A minibinder against a bacterial pyrophosphokinase

The binder covered a surface of bacterial 2-amino-4-hydroxy-6-hydroxymethyldihydropteridine pyrophosphokinase, an enzyme of folate synthesis, made up of one face of a helix, the neighboring strands and the end of a later helix. Nonpolar side chains lined its middle, with charged ones around the rim.

Target sequence: MSRAVLGLGSNLGQRQDNIMNAVHAVERLPETTVIVSSSLYETTPIDVPNEQDDYLNACMVIMTELSPHALLGACLGIEAAMGRERKIPHDSRTIDIDLLIYEGVVNCDAELTVPHPQMLKRAFVLVPLSEIFTNGVAIGVDFSAELSRLDTTGIHLF

Starting binder, 67 residues: MTLEELGEKIFELRKELREAKKRGDREAKRRVKVQLLSYMREGMRRFARPGSLAFYIFKRIYRELER

Co-folded model of the target and the binder:
Amino acid sequence: MSRAVLGLGSNLGQRQDNIMNAVHAVERLPETTVIVSSSLYETTPIDVPNEQDDYLNACMVIMTELSPHALLGACLGIEAAMGRERKIPHDSRTIDIDLLIYEGVVNCDAELTVPHPQMLKRAFVLVPLSEIFTNGVAIGVDFSAELSRLDTTGIHLF
Amino acid sequence: MTLEELGEKIFELRKELREAKKRGDREAKRRVKVQLLSYMREGMRRFARPGSLAFYIFKRIYRELER
């Protein structure tokens, strides 16, 4: 079994319910167990002129026998099943499930990049992650310097 | 104990409990369940607010243990 980290996000509809349902769907994956999650965090956009809801974000650590590619495919399938199937504006999503880290794997092919190429640039990923990994290192990925440099003022516990 | 450490400890105890059940070791099953419930009570107290993901996860584990 390998550890993996998933990022969760929602900014459309019943955001908290969407995230809870995604957690439930991940728990039902074959040979997969959710072992810990962060709290929910809300990102209040500074200078956002539009009428979109703020994002809710969380992360969780799972234990799985699924390969990195199988896990990615499962996450995409859950997103599709939960209503991402219809085209929605890029910044409005029922649910996002991102594969952030797969223990012991560094991969950069067209179908799969782990660690996630944007995670170290995203405060809404690193803030929840730091709740779980308080020393700033998530399964071999050191994010402490990035977290200290990112603007986190718009991110609060929900 | 950090949230990561607690989550990993609970996972290992759940695995050990399943193994004890599978081999029919009633003493190990009872002992591991007591340890597991102790850690889960601590996790609920420290990290689980109503409506949180942690609360949801602990409730599901409690239901699993009742079976």

The binder's first helix lay across target R3, I35, V36, M63 and I132, while its third helix covered the target helix from I19 to E27. All structures and effects on binding were computed, not measured. Each mutant was built from and compared with the working design, the best so far, and its replacements were dropped unless stated otherwise.

The first mutant combined G7->M, G51->A and R60->H, and the predicted outcome was a large decline in binding. No reliable complex emerged. Binder G7 had grazed target I35 and V36, and the G51 backbone had hydrogen-bonded to target Q16. Binder R60 had bonded to target H24 and E27, a span that the shorter, mostly neutral histidine would probably struggle to cover.

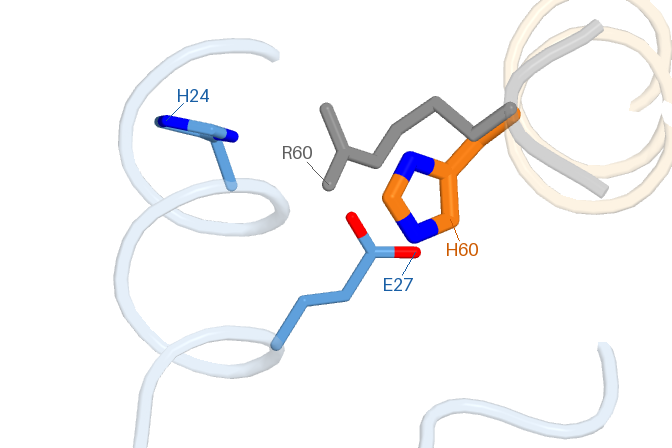
Binder R60->H overlaid on the earlier pose near target H24 and E27, with the old side chain gray, the new one orange and target residues blue. Throughout, dashed lines are the polar contacts of just the one model drawn; the text counts only contacts that most of the models share.

The predicted effect of E8->D, R18->Y and R41->E on binding was positive, and this mutant became the working design. Binder R18 had lacked a steady partner, whereas Y18 lay against target M1 and hydrogen-bonded to target E65, a plausible source of the gain. Binder D8 kept the salt bridge to target R3, although binder E4 lost its own. Position 41, in the second helix, stayed clear of the target.

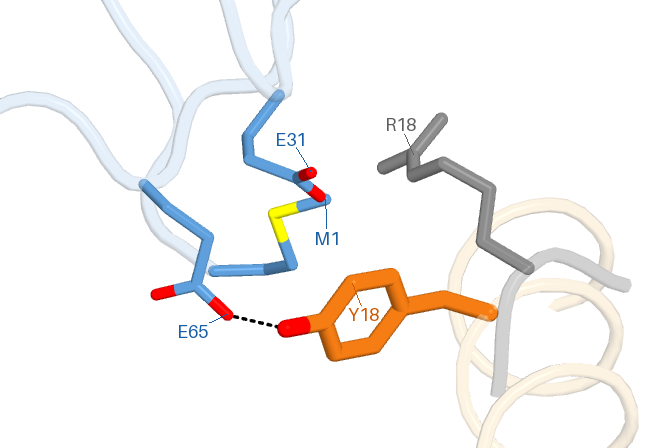
Binder R18->Y near target M1, E31 and E65, with the old binder overlaid on the new pose.

The I10->F, F11->W mutant was predicted to lose much of its affinity. Binder F10 added target V36 to its contact with I35, and W11 added target M1 and S2 to R3 and M63. However, binder F58 lost target V36, suggesting that the larger rings disturbed the neighboring fit.

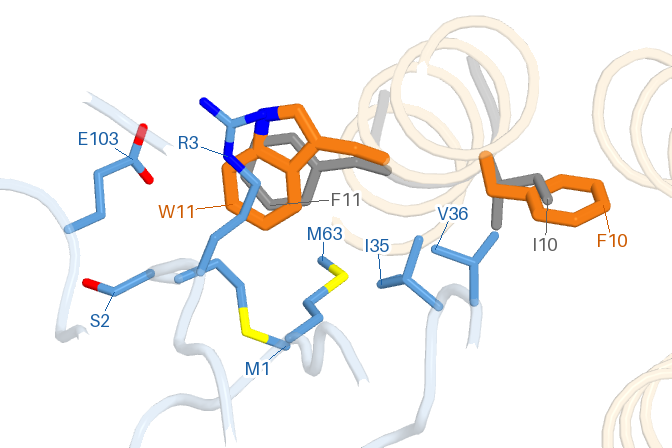
Binder I10->F and F11->W near target M1, R3, I35, V36 and M63.

Relative to the working design, F11->T with L53->K greatly weakened the predicted association, leaving the binder's placement uncertain. Threonine offered less surface than binder F11 had presented to target R3 and M63. Lysine put a charge where binder L53 had met the nonpolar target residues I19 and L40.

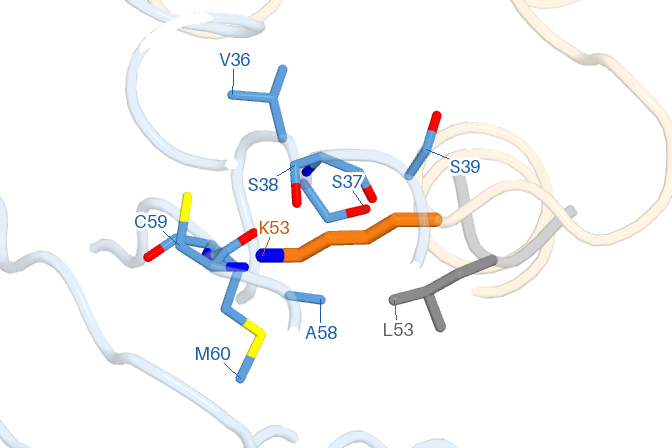
Binder L53->K overlaid on the earlier pose near target S37, S38, S39 and A58.

The replacements F11->W and Y18->I brought a steep decline in predicted binding. Binder W11 exchanged target R3 for M1, T33 and I35 and retained M63, while I18 lost the tyrosine's contacts with target M1 and E65. Tryptophan had now appeared in two poor mutants, though never alone.

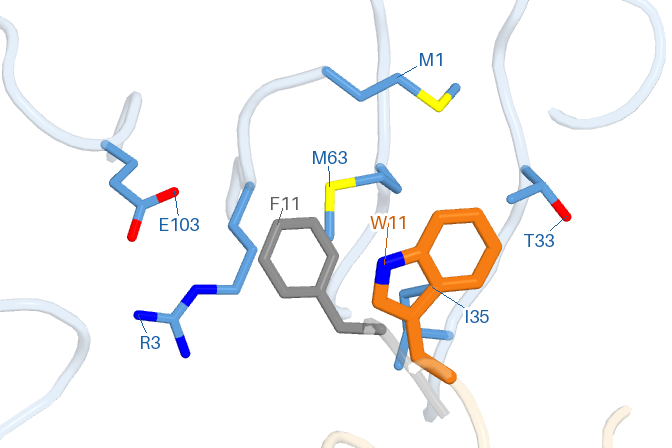
Binder F11->W near target M1, R3, T33, I35 and M63.

The computed effect of L3->R with F58->L was strongly negative, and no dependable binding mode was found. Binder L3 and F58 had both rested on target V36, with L3 also reaching I132. A charge and a smaller side chain probably covered this nonpolar patch less well.

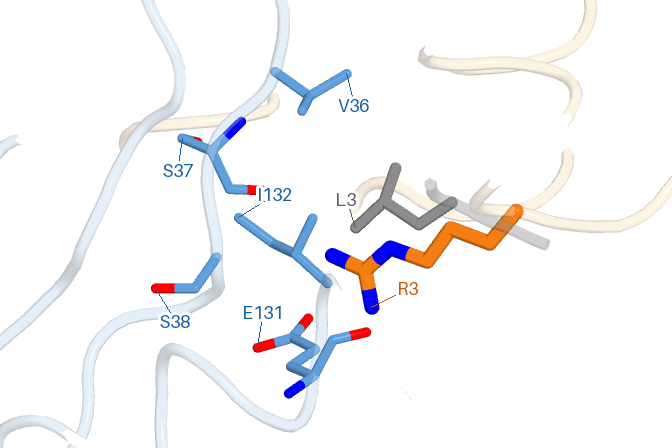
Binder L3->R overlaid on the earlier pose near target V36, E131 and I132.

The L3->Y, I61->L mutant gained predicted affinity and became the working design. Binder Y3 retained target V36 and I132, extended to S37 and E131, and hydrogen-bonded to the S37 backbone. Tyrosine seemed suited to a nonpolar patch with a polar edge, though its contribution was not isolated. Binder L61, like the isoleucine, only skimmed the target near E27 and V34. Elsewhere, binder E4 gained a hydrogen bond to the target T134 backbone, and binder R14 moved from target T33 to I35.

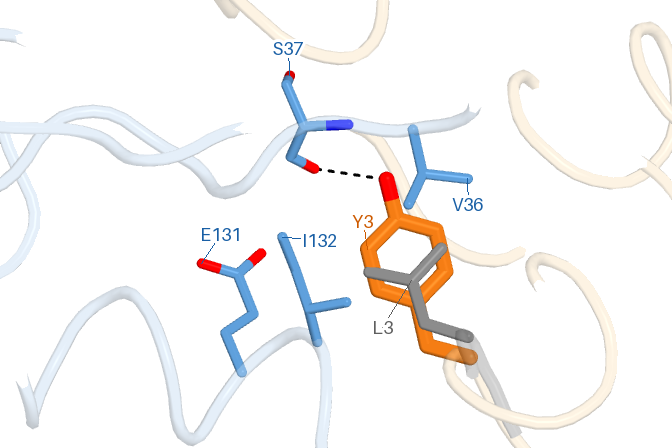
Binder L3->Y near target V36, S37, E131 and I132.

Introducing R49->G and R60->P sharply weakened the modelled association, with no well-defined complex. Binder R49 had no steady partner in the working design, but R60 had engaged target H24 and E27. Proline could supply neither the hydrogen bond nor the salt bridge and may also have distorted the third helix.

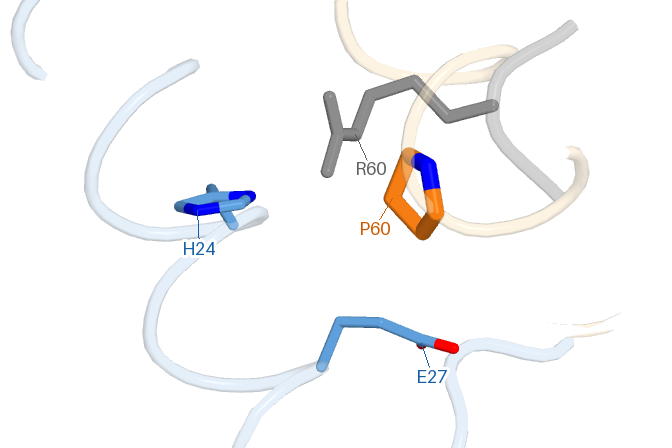
Binder R60->P near target H24 and E27.

With Y3->H, E4->N and A54->G, the predicted outcome was a large decline, and docking became uncertain. Histidine was probably too short to reproduce the bond from binder Y3 to target S37, while asparagine shortened the side chain that had met target F133. Binder A54 had only brushed target S37 and S38, but glycine may have loosened its helix.

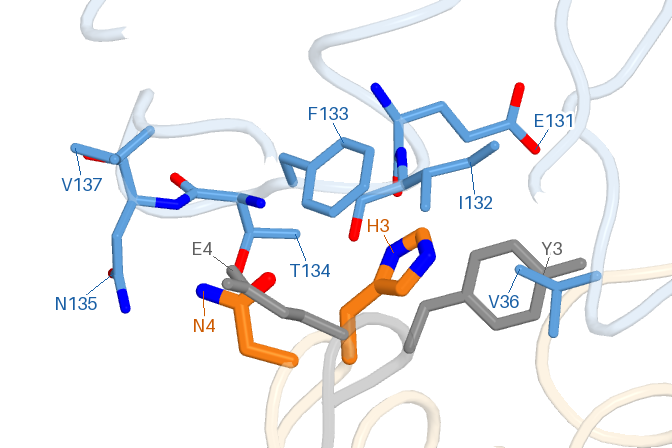
Binder Y3->H and E4->N overlaid on the earlier pose near target V36 and I132 to T134.

The effect of Y3->N with E4->F on predicted binding was also strongly negative, without a credible complex. Asparagine removed the ring covering target V36 and I132. Phenylalanine added bulk where the backbone of binder E4 had hydrogen-bonded to that of target I132, possibly crowding this close approach.

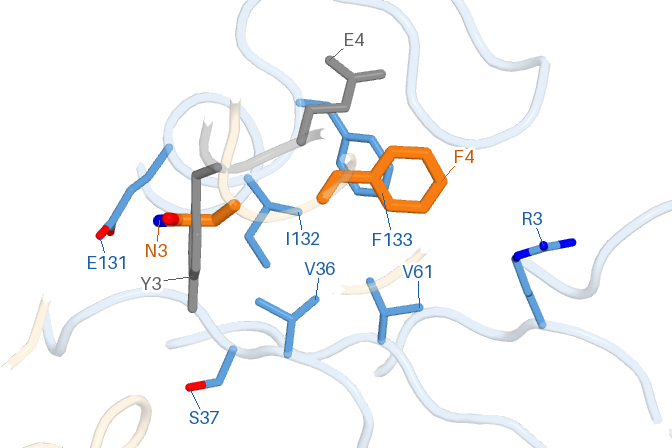
Binder Y3->N and E4->F near target V36, S37, I132 and F133.

The Y3->F, E4->D mutant lost much of its predicted affinity and had no settled position on the target. Both replacements were conservative, but phenylalanine lacked the hydroxyl available for bonding to target S37, and aspartate had less reach toward target F133 and T134. Either could have been responsible.

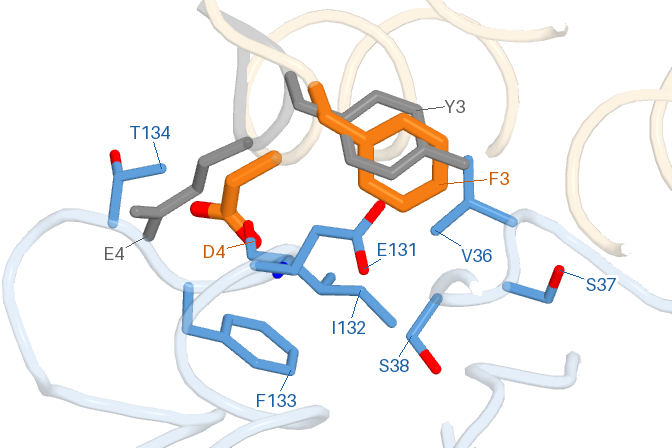
Binder Y3->F and E4->D overlaid on the earlier pose near target S37, I132, F133 and T134.

Relative to the working design, Y3->R with A54->R greatly weakened the computed association, and no trustworthy arrangement resulted. Arginine at binder position 3 again put a charge by target V36 and I132. At position 54, it may have been too large for the space beside target S37 and S38.

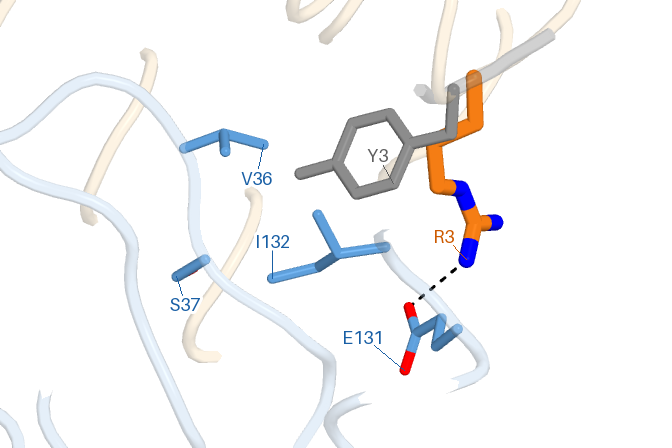
Binder Y3->R near target V36, S37, E131 and I132.

The replacements K15->Q and L53->E led to a large decline in predicted binding, with the complex left ill-defined. Binder K15 had only marginal contact with target M63, so the charge introduced beside target I19 and L40 was the likelier cause. Mutants with either sign of charge at position 53 had now fared badly.

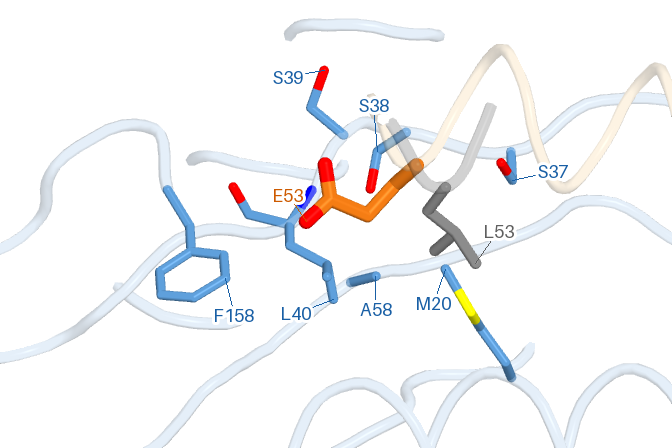
Binder L53->E overlaid on the earlier pose near target M20, S37, L40 and A58.

The predicted effect of E4->V with E64->P was strongly negative. Binder V4 still touched target F133 but lacked the hydrogen bonds to I132 and T134, and binder Y3 lost target E131. Proline removed the like-charge pairing of binder E64 with target E27, but any benefit was apparently outweighed by the lost bonds or by strain in the helix.

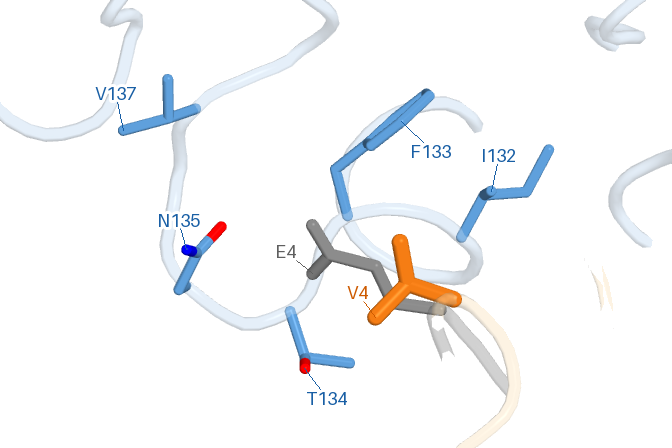
Binder E4->V near target I132, F133 and T134.

The I10->V, Y18->F, R60->W mutant was predicted to lose affinity heavily and could not be placed reliably. Each replacement removed something: some of the side chain resting on target I35, the hydroxyl that bonded to target E65, and the charge paired with target E27, respectively. Their costs could not be separated.

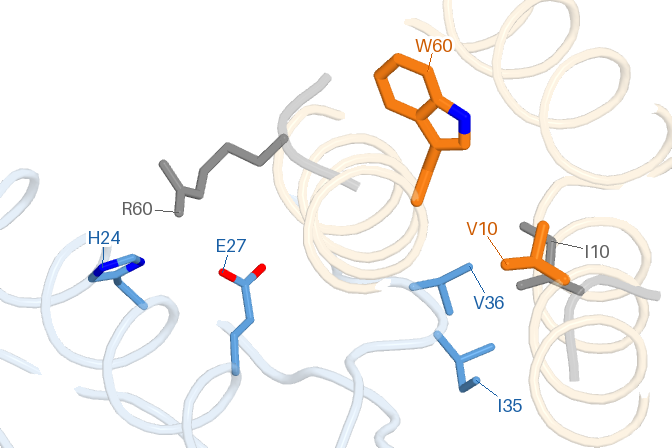
Binder R60->W and I10->V overlaid on the earlier pose near target H24, E27, I35 and V36.

Together, L53->F and A54->P strengthened the predicted association, and both passed into the working design. Binder L53 had reached target I19 and L40, whereas F53 also contacted M20, V23, S37 and A58, suggesting that the ring filled a largely nonpolar hollow more completely. Binder P54 settled against target S38 and S39, near the start of the third helix, where proline is often tolerated. The gain came despite binder Y3, E4 and F11 losing contact with target E131, T134 and I35, respectively.

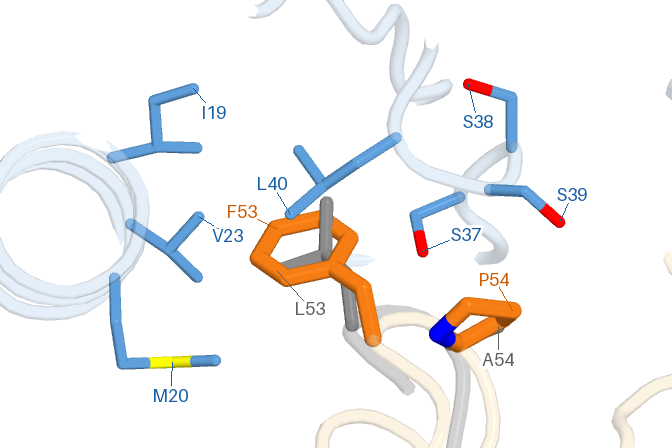
Binder L53->F and A54->P near target I19, M20, V23 and S37 to L40.

For F58->A with R60->F, the predicted outcome was a large decline, with no convincing complex. Alanine removed the ring that had lain on target V36. Phenylalanine, like the other replacements tried for binder R60, lacked the long, positively charged side chain that had linked target H24 and E27.

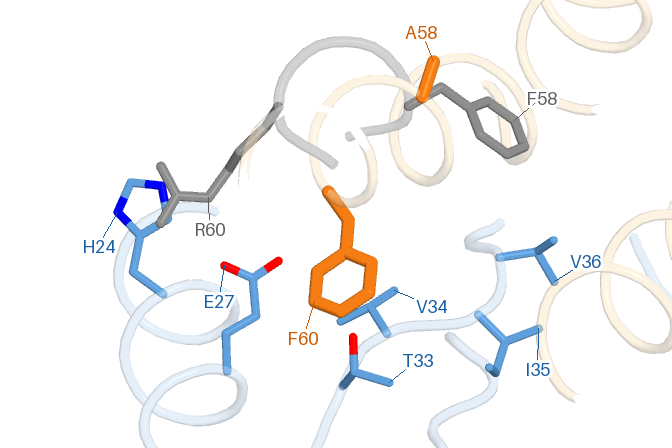
Binder F58->A and R60->F overlaid on the earlier pose near target H24, E27, V34 and V36.

The computed effect of F11->I, P54->A and E64->L was strongly negative. Binder I11 kept target R3 and M63 and added I35, and L64 removed the like charge near target E27. However, binder A54 did not hold target S38 and S39, and binder F53 lost target S37. Proline may therefore have helped seat its neighbor, although these changes only partly explained so large a decline.

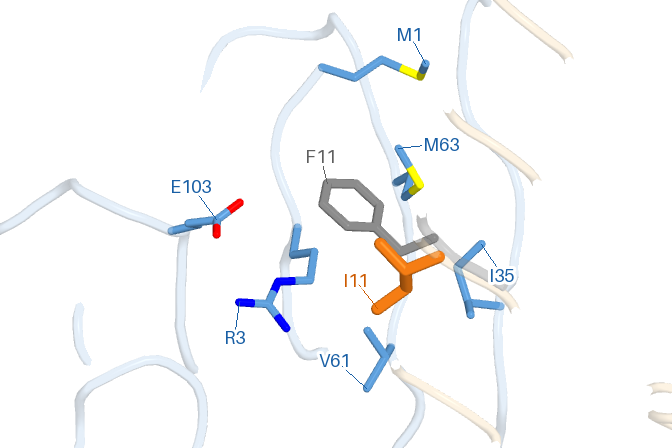
Binder F11->I near target R3, I35 and M63.

The F53->V, I57->M mutant lost predicted affinity. Binder V53 retained only target M20 and L40, while M57 exchanged target V23 for V34, V36 and S37. Binder Y3 and E4 regained target E131 and T134, but this apparently did not offset the emptier hollow.

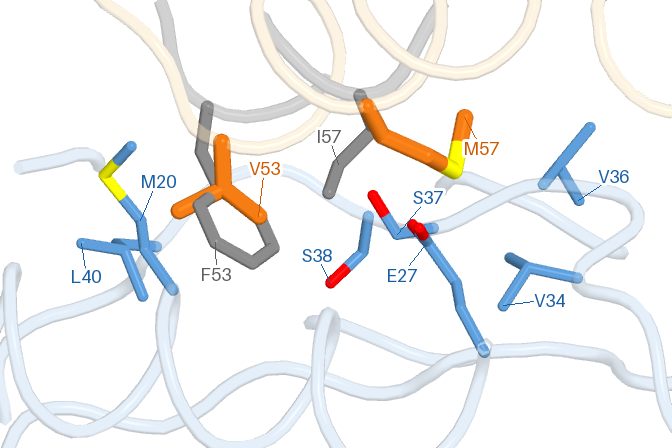
Binder F53->V and I57->M near target M20, V34, V36, S37 and L40.

The best design overall carried L3->Y, E8->D, R18->Y, R41->E, L53->F, A54->P and I61->L. Its interface was modelled with confidence, and its predicted binding was far better than that of the starting binder.

Final sequence: MTYEELGDKIFELRKELYEAKKRGDREAKRRVKVQLLSYMEEGMRRFARPGSFPFYIFKRLYRELER

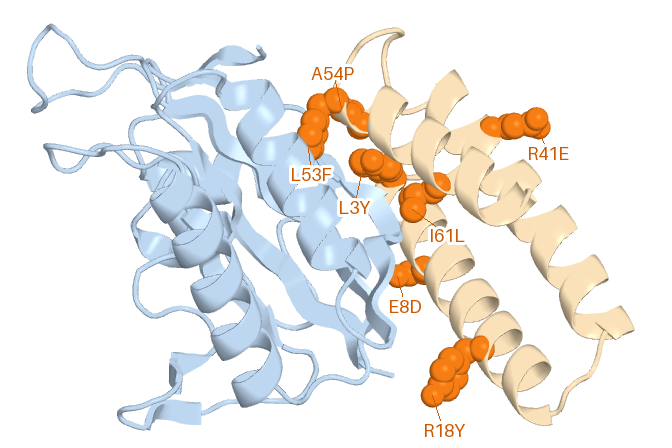
The final complex, with the target pale blue, the binder pale orange and side chains differing from the start as orange spheres.

Although no replacement was tested alone, the predictions favored aromatic side chains at several binder positions. These were F53 in the hollow lined by target I19, M20, V23 and L40; Y3 over target V36 and I132, bonding to the S37 backbone; F58 on target V36; F11 against target R3 and M63; and Y18 by target M1 and E65. Compact nonpolar residues completed the fit, with binder P54 at target S38 and S39, I10 at target I35, I57 at target V23 and L61 at target V34. At the rim, the predictions favored binder R60 for target H24 and E27, an acidic residue at position 8 for target R3, and E4 beside target I132 and F133.

The predictions disfavored mutants with a charge at binder position 3 or 53, smaller side chains at 53 or 58, tryptophan at 11, proline at 60 or 64, or any tested replacement of Y3, E4, F11, Y18 or R60. Extra contacts alone did not ensure better predicted binding, and the favored side chains were those that appeared to fill the nonpolar surface while leaving polar bonds at its edge.